Interviewer: The target is 50S ribosomal protein L18e from a Thermoplasmata archaeon.

Target sequence: MAPILDKQNPELSHAVRELQIAAKVNDAAIWGAVAQRLGRARHQTNPVNVGHLNRLVRGEEVVVVPGKLLADGSISKPITVAAFQCSPAARSKIQAAGGVVLTIHELIKSKPDGAGVRIFG

Starting minibinder: HRALRRAIRRYRNMVLVLVSIDVRRLQNLLAAGDPSGAQIRRAVRRFERDLREARRRYVRALRRIAAQ

Designer: All structures and effects on binding here are computed, not measured.

Interviewer: Tell me what the binder edits R49V+R57F do to affinity.

Designer: They raise predicted affinity and become the baseline. Both sit on helix 2. F57 gives up arginine's salt bridge to target D113 but still lies against it and P112, and proline plausibly suits an aromatic ring. Position 49 loses only a glancing contact with target E60. This round cannot separate the two edits.

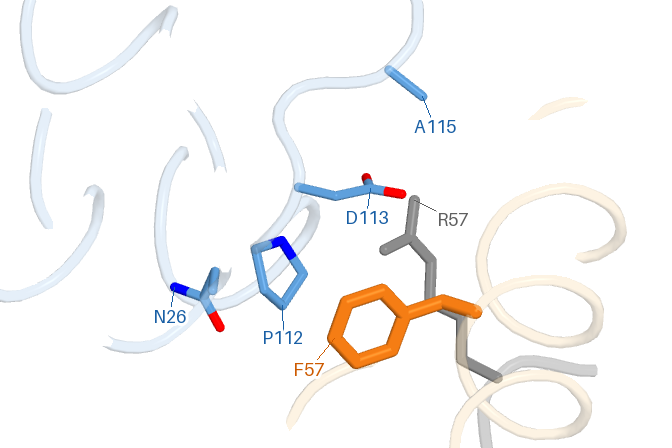
R57F beside target N26, P112 and D113, with the old side chain gray, the new one orange and target residues blue. Here and below, any dashes link polar atoms that lie close in one sampled model; only those that persist from model to model count as bonds in the text.

Interviewer: Might R46D+F57Y be expected to bind more poorly?

Designer: Yes, far poorer binding is expected, so the baseline stays. The variant has no reliable placement. Binder R46 hydrogen-bonds to the backbone of target E60, and an aspartate might be repelled by that glutamate, though the tyrosine could also contribute.

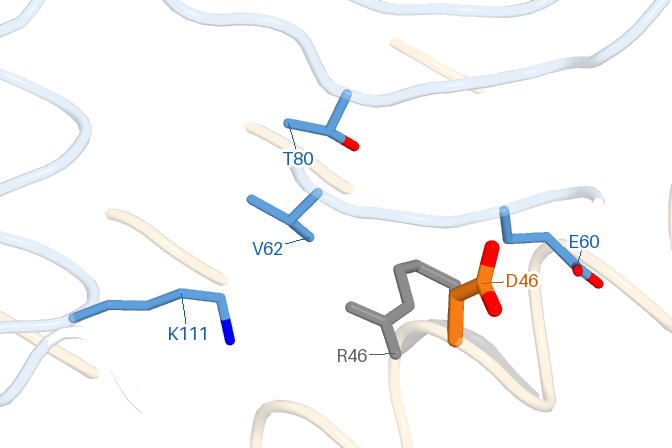
R46D overlaid on the baseline pose, near target E60, V62, T80 and K111.

Interviewer: Does R42Y strengthen or weaken the complex?

Designer: Neither, by prediction, so R42 stays. On helix 2, tyrosine keeps the contact with target E60, reaches P78 and hydrogen-bonds to the backbones of G59 and P78. These additions bring no evident benefit.

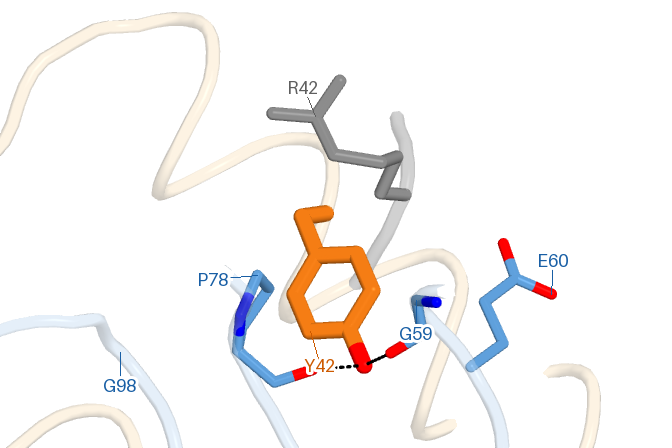
R42Y with target G59, E60 and P78.

Interviewer: Characterise the binding outcome of I21V+F57R.

Designer: Greatly impaired predicted binding, and neither edit is kept. On helix 1, valine meets target L102 as isoleucine does. R57 touches target P112 but leaves D113, and hydrogen-bonds to target N26 while binder R10 loses that bond. Removing the ring seems the likelier cause.

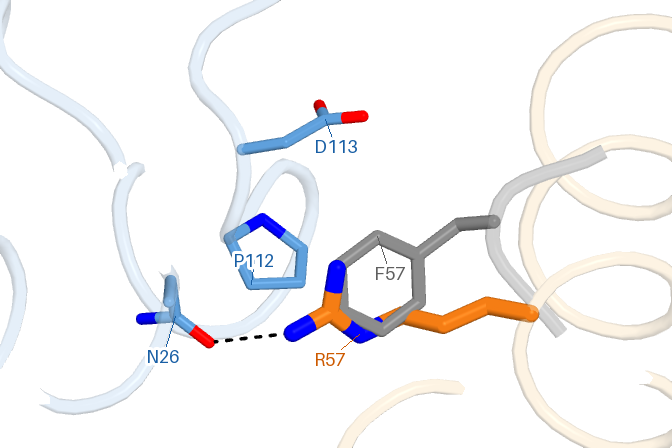
F57R with target N26, P112 and D113.

Interviewer: What does R25L+F57I do to affinity?

Designer: It sharply lowers modelled affinity, so the baseline holds. Leucine on helix 1 loses R25's hydrogen bond to target T80 and its contact with V100. Isoleucine only grazes target P112 and D113, suggesting that hydrophobicity without the ring's reach is insufficient. Either loss could matter.

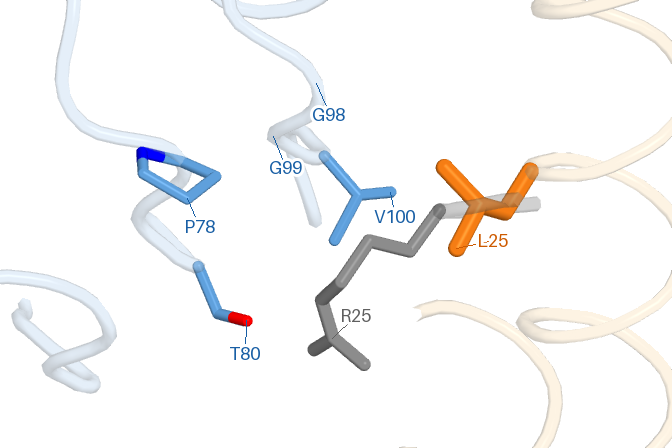
R25L with target T80, G98, G99 and V100.

Interviewer: Might M14Q+V17M bind more poorly?

Designer: No, it is predicted to bind better and becomes the baseline. Both edits are on helix 1. Q14 keeps methionine's contact with target P112, adds S110 and hydrogen-bonds to that serine's backbone. Where V17 meets only target S110, the longer M17 also spans E106 and K109. The pair probably fits the end of this target helix more closely.

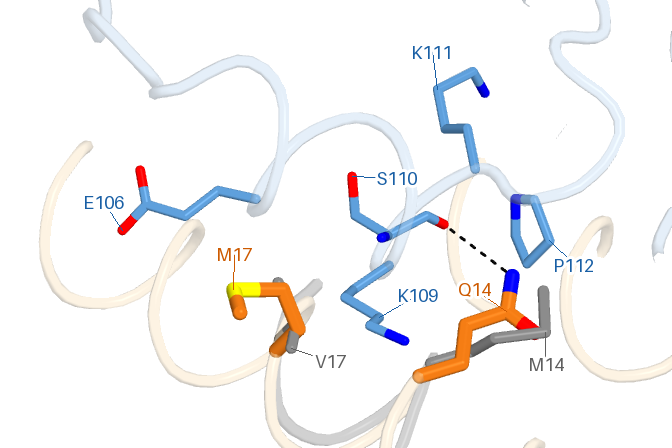
M14Q+V17M with target E106, K109, S110 and P112.

Interviewer: Does L18Y strengthen or weaken the complex?

Designer: It weakens the modelled complex, so helix 1 keeps L18. Both side chains rest on target S110, and tyrosine adds a hydrogen bond to its backbone. The contacts don't explain the decline.

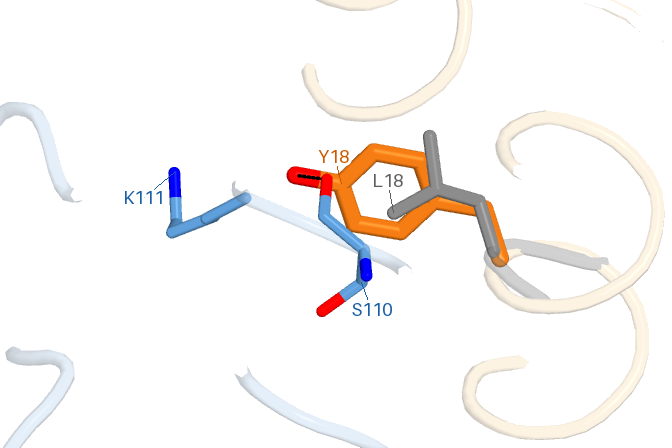
L18Y with target S110 and K111.

Interviewer: How would you characterise binding with V49R?

Designer: Improved, by prediction, making this the baseline. Valine has no lasting target contact, and the restored arginine merely brushes target E60. Attraction between opposite charges may help, but the contacts say little. This reversal suggests that F57 drives the first round's gain.

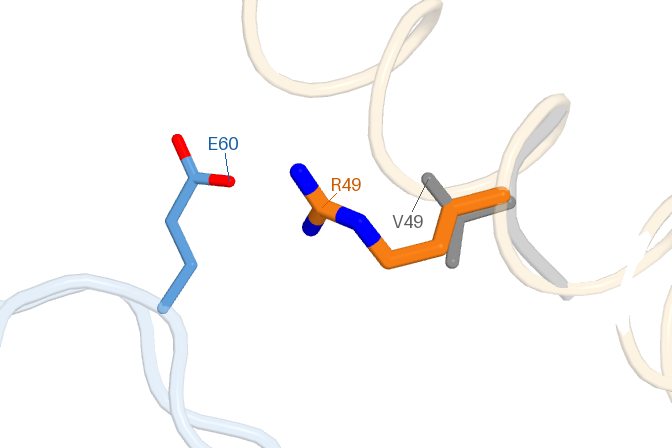
V49R with target E60.

Interviewer: Tell me what R24I does to affinity.

Designer: It lowers computed affinity and is dropped. From helix 1, R24 lies against target V100, hydrogen-bonds to the backbone of V101 and forms a salt bridge with E106. Isoleucine can make neither polar interaction and scarcely reaches V100.

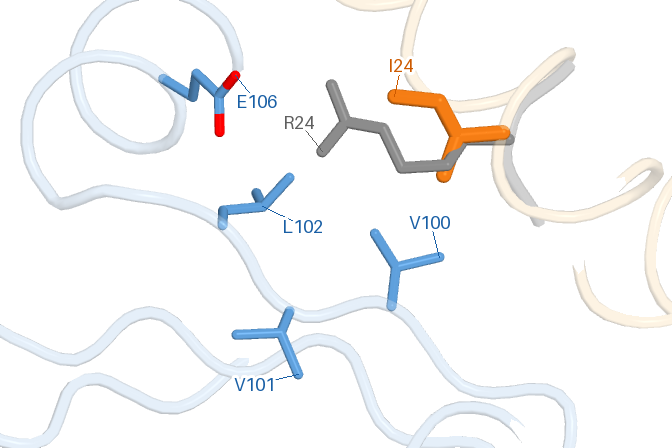
R24I with target V100, V101 and E106.

Interviewer: Would you expect R10K+R25S to bind more poorly?

Designer: Yes, poorer binding is predicted, so both helix 1 arginines stay. K10 preserves the hydrogen bond to target N26 but loses contact with P112. S25 appears too short for arginine's hydrogen bond to target T80. The cost cannot be assigned to either edit alone.

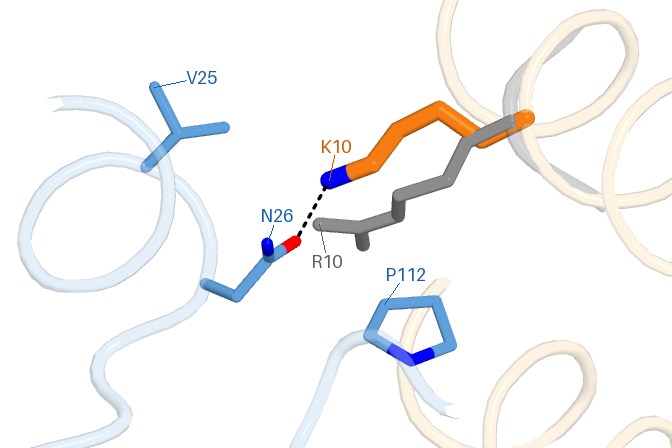
R10K with target V25, N26 and P112.

Interviewer: Is the complex stronger or weaker with R46P+R60W?

Designer: Far weaker in the prediction, and the baseline stands. No dependable pose emerges. Proline would remove R46's hydrogen bond to the target E60 backbone and may distort helix 2. Binder R60, on the same helix, has no stable contact to lose, though tryptophan's effect is unknown.

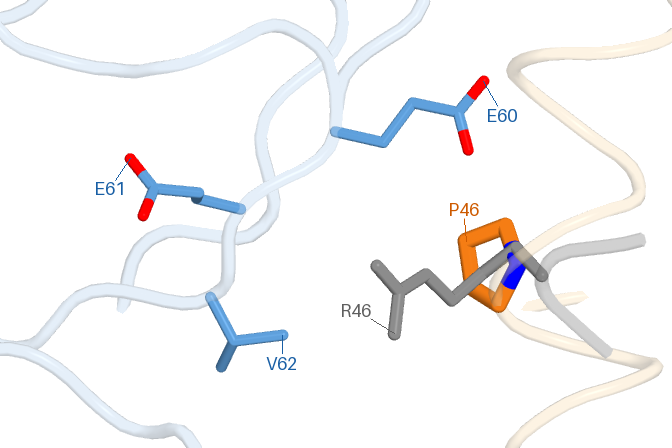
R46P overlaid on the baseline pose, near target E60, E61 and V62.

Interviewer: Characterise the outcome of Q14D+F57R.

Designer: Severely impaired predicted binding, so neither carries forward. D14 loses glutamine's hold on target S110 and P112, perhaps because aspartate is shorter and cannot donate a hydrogen bond. Binder M17 also leaves target S110. R57 again keeps target P112 but loses D113.

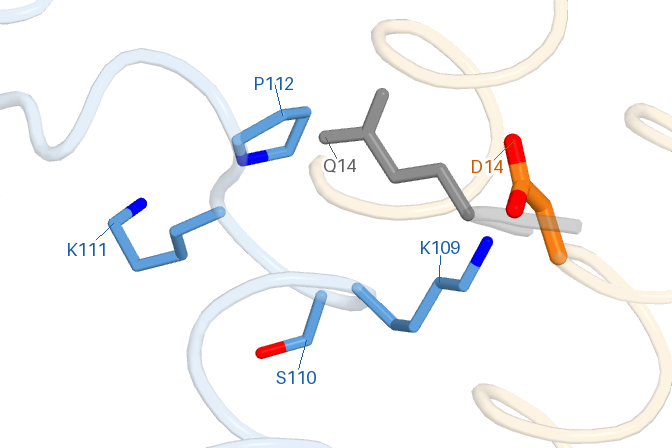
Q14D with target K109, S110 and P112.

Interviewer: What happens to affinity with Q14F+I21D?

Designer: Predicted affinity falls steeply, and the pair is discarded. With no trustworthy pose, I can only infer why. Phenylalanine cannot supply Q14's hydrogen bond to target S110, and aspartate puts a charge where I21 covers the target's hydrophobic L102.

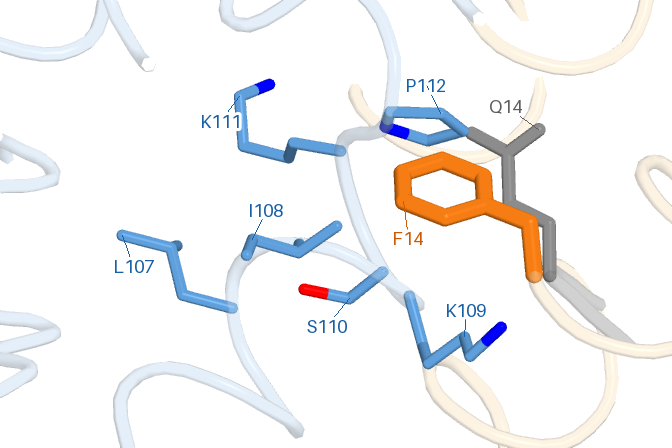
Q14F overlaid on the baseline pose, near target K109, S110, K111 and P112.

Interviewer: Might F57E bind more poorly?

Designer: Yes, weaker binding is expected, and F57 stays. Glutamate gives up the ring's contacts with target P112 and D113 and brings a negative charge near that aspartate. This single edit supports the ring's value.

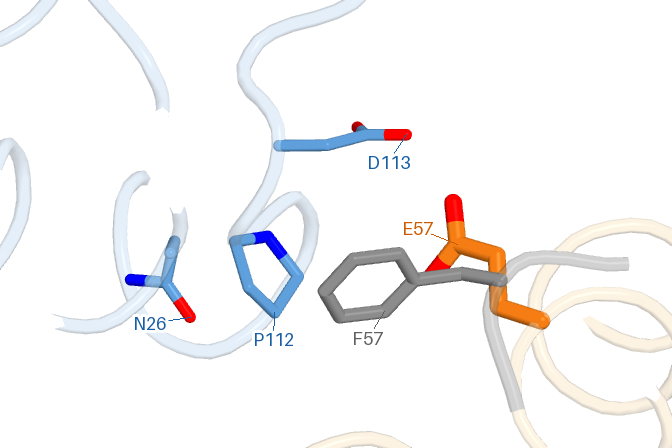
F57E with target N26, P112 and D113.

Interviewer: Does R24K+L29Q strengthen or weaken the complex?

Designer: It weakens the computed complex, so the baseline is unchanged. K24 retains contact with target V100 and the salt bridge to E106, but loses the backbone hydrogen bond to V101, so charge alone may not suffice. Further along helix 1, Q29 only skims target G98, where leucine sits closely, and that could matter too.

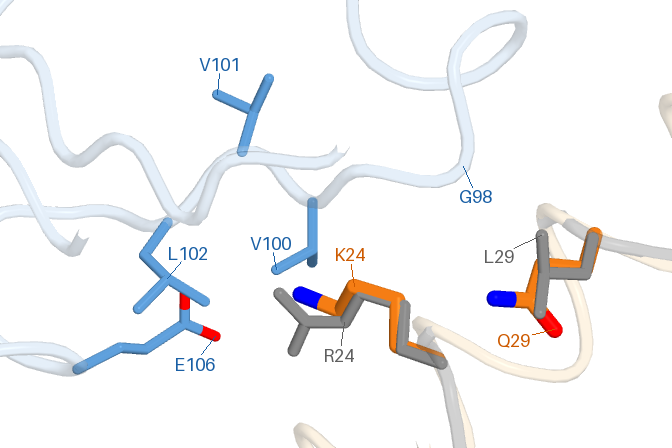
R24K+L29Q with target G98, V100, V101 and E106.

Interviewer: Characterise binding with M17E+R42F.

Designer: Heavily impaired, by prediction, and both edits are dropped. E17 reaches the same residues as methionine but sets a negative charge beside target E106. F42 touches target E60 and P78 while forfeiting the salt bridge to E60. Binder R24 also loses target V100 and V101. Both edits plausibly worsen the charge match.

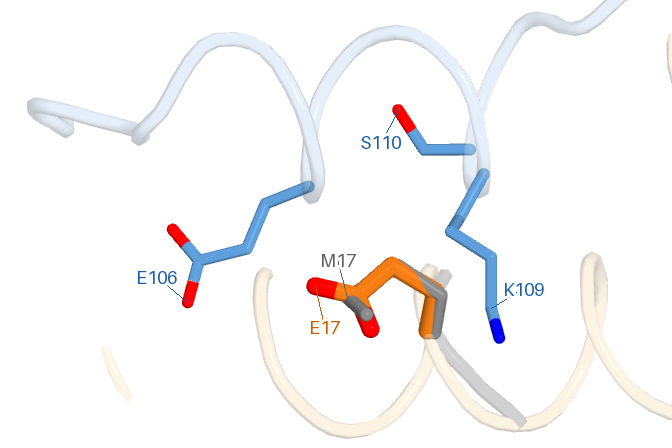
M17E with target E106, K109 and S110.

Interviewer: Tell me what I21V+A32E does to affinity.

Designer: It leaves predicted affinity about the same, so the baseline stays. V21 still meets target L102, and E32 on helix 1 adds target Q95 to alanine's contact with A96. Valine seems tolerated, which points toward F57R as the trouble in I21V+F57R.

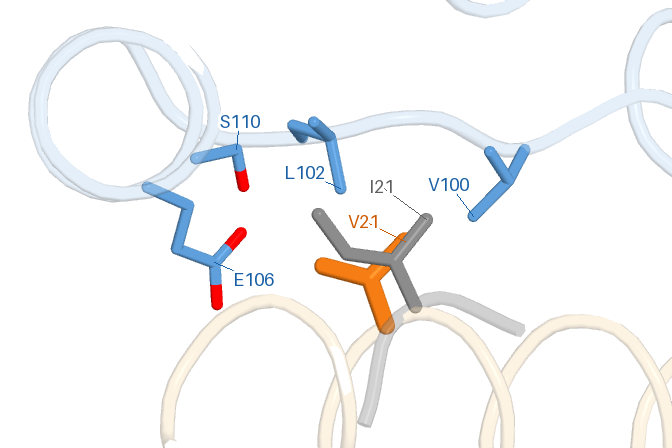
I21V with target V100, L102 and E106.

Interviewer: Which design is best overall?

Designer: The one carrying M14Q+V17M+R57F, with R49 restored. It is predicted to bind far better than the start, and its interface is modelled with confidence.

Final sequence: HRALRRAIRRYRNQVLMLVSIDVRRLQNLLAAGDPSGAQIRRAVRRFERDLREARRFYVRALRRIAAQ

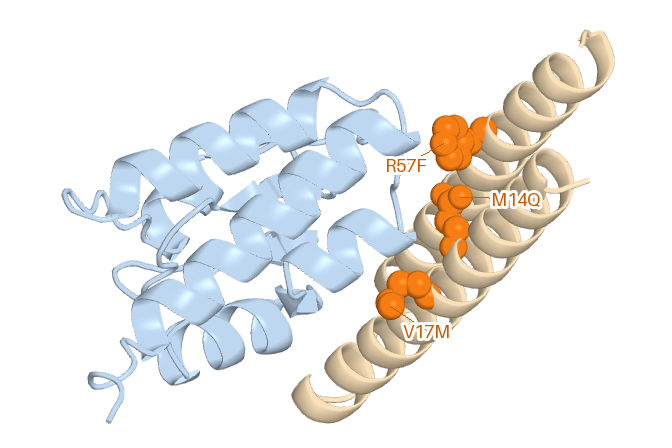
The whole final complex, with the target pale blue, the binder pale orange and side chains that differ from the start as orange spheres.

Interviewer: What does this target want from a binder?

Designer: The predictions favor phenylalanine at binder position 57 against target P112 and D113, with glutamine at 14, methionine at 17 and leucine at 18 gathered around target S110. They favor a branched hydrophobic residue at 21 over target L102, and arginine at 24 to engage both target E106 and the V101 backbone. On evidence from paired edits, they also favor keeping binder R25 by target T80 and binder R46 by target E60. Position 42 accepts arginine or tyrosine.

They disfavor shortening the arginines at 24 and 25, tyrosine at 18 and probably proline within helix 2. Variants with acidic residues at 14, 17, 21, 46 or 57 are all predicted to bind worse, though only the edit at 57 is isolated. Avoid negative charge especially opposite target E60, E106 and D113.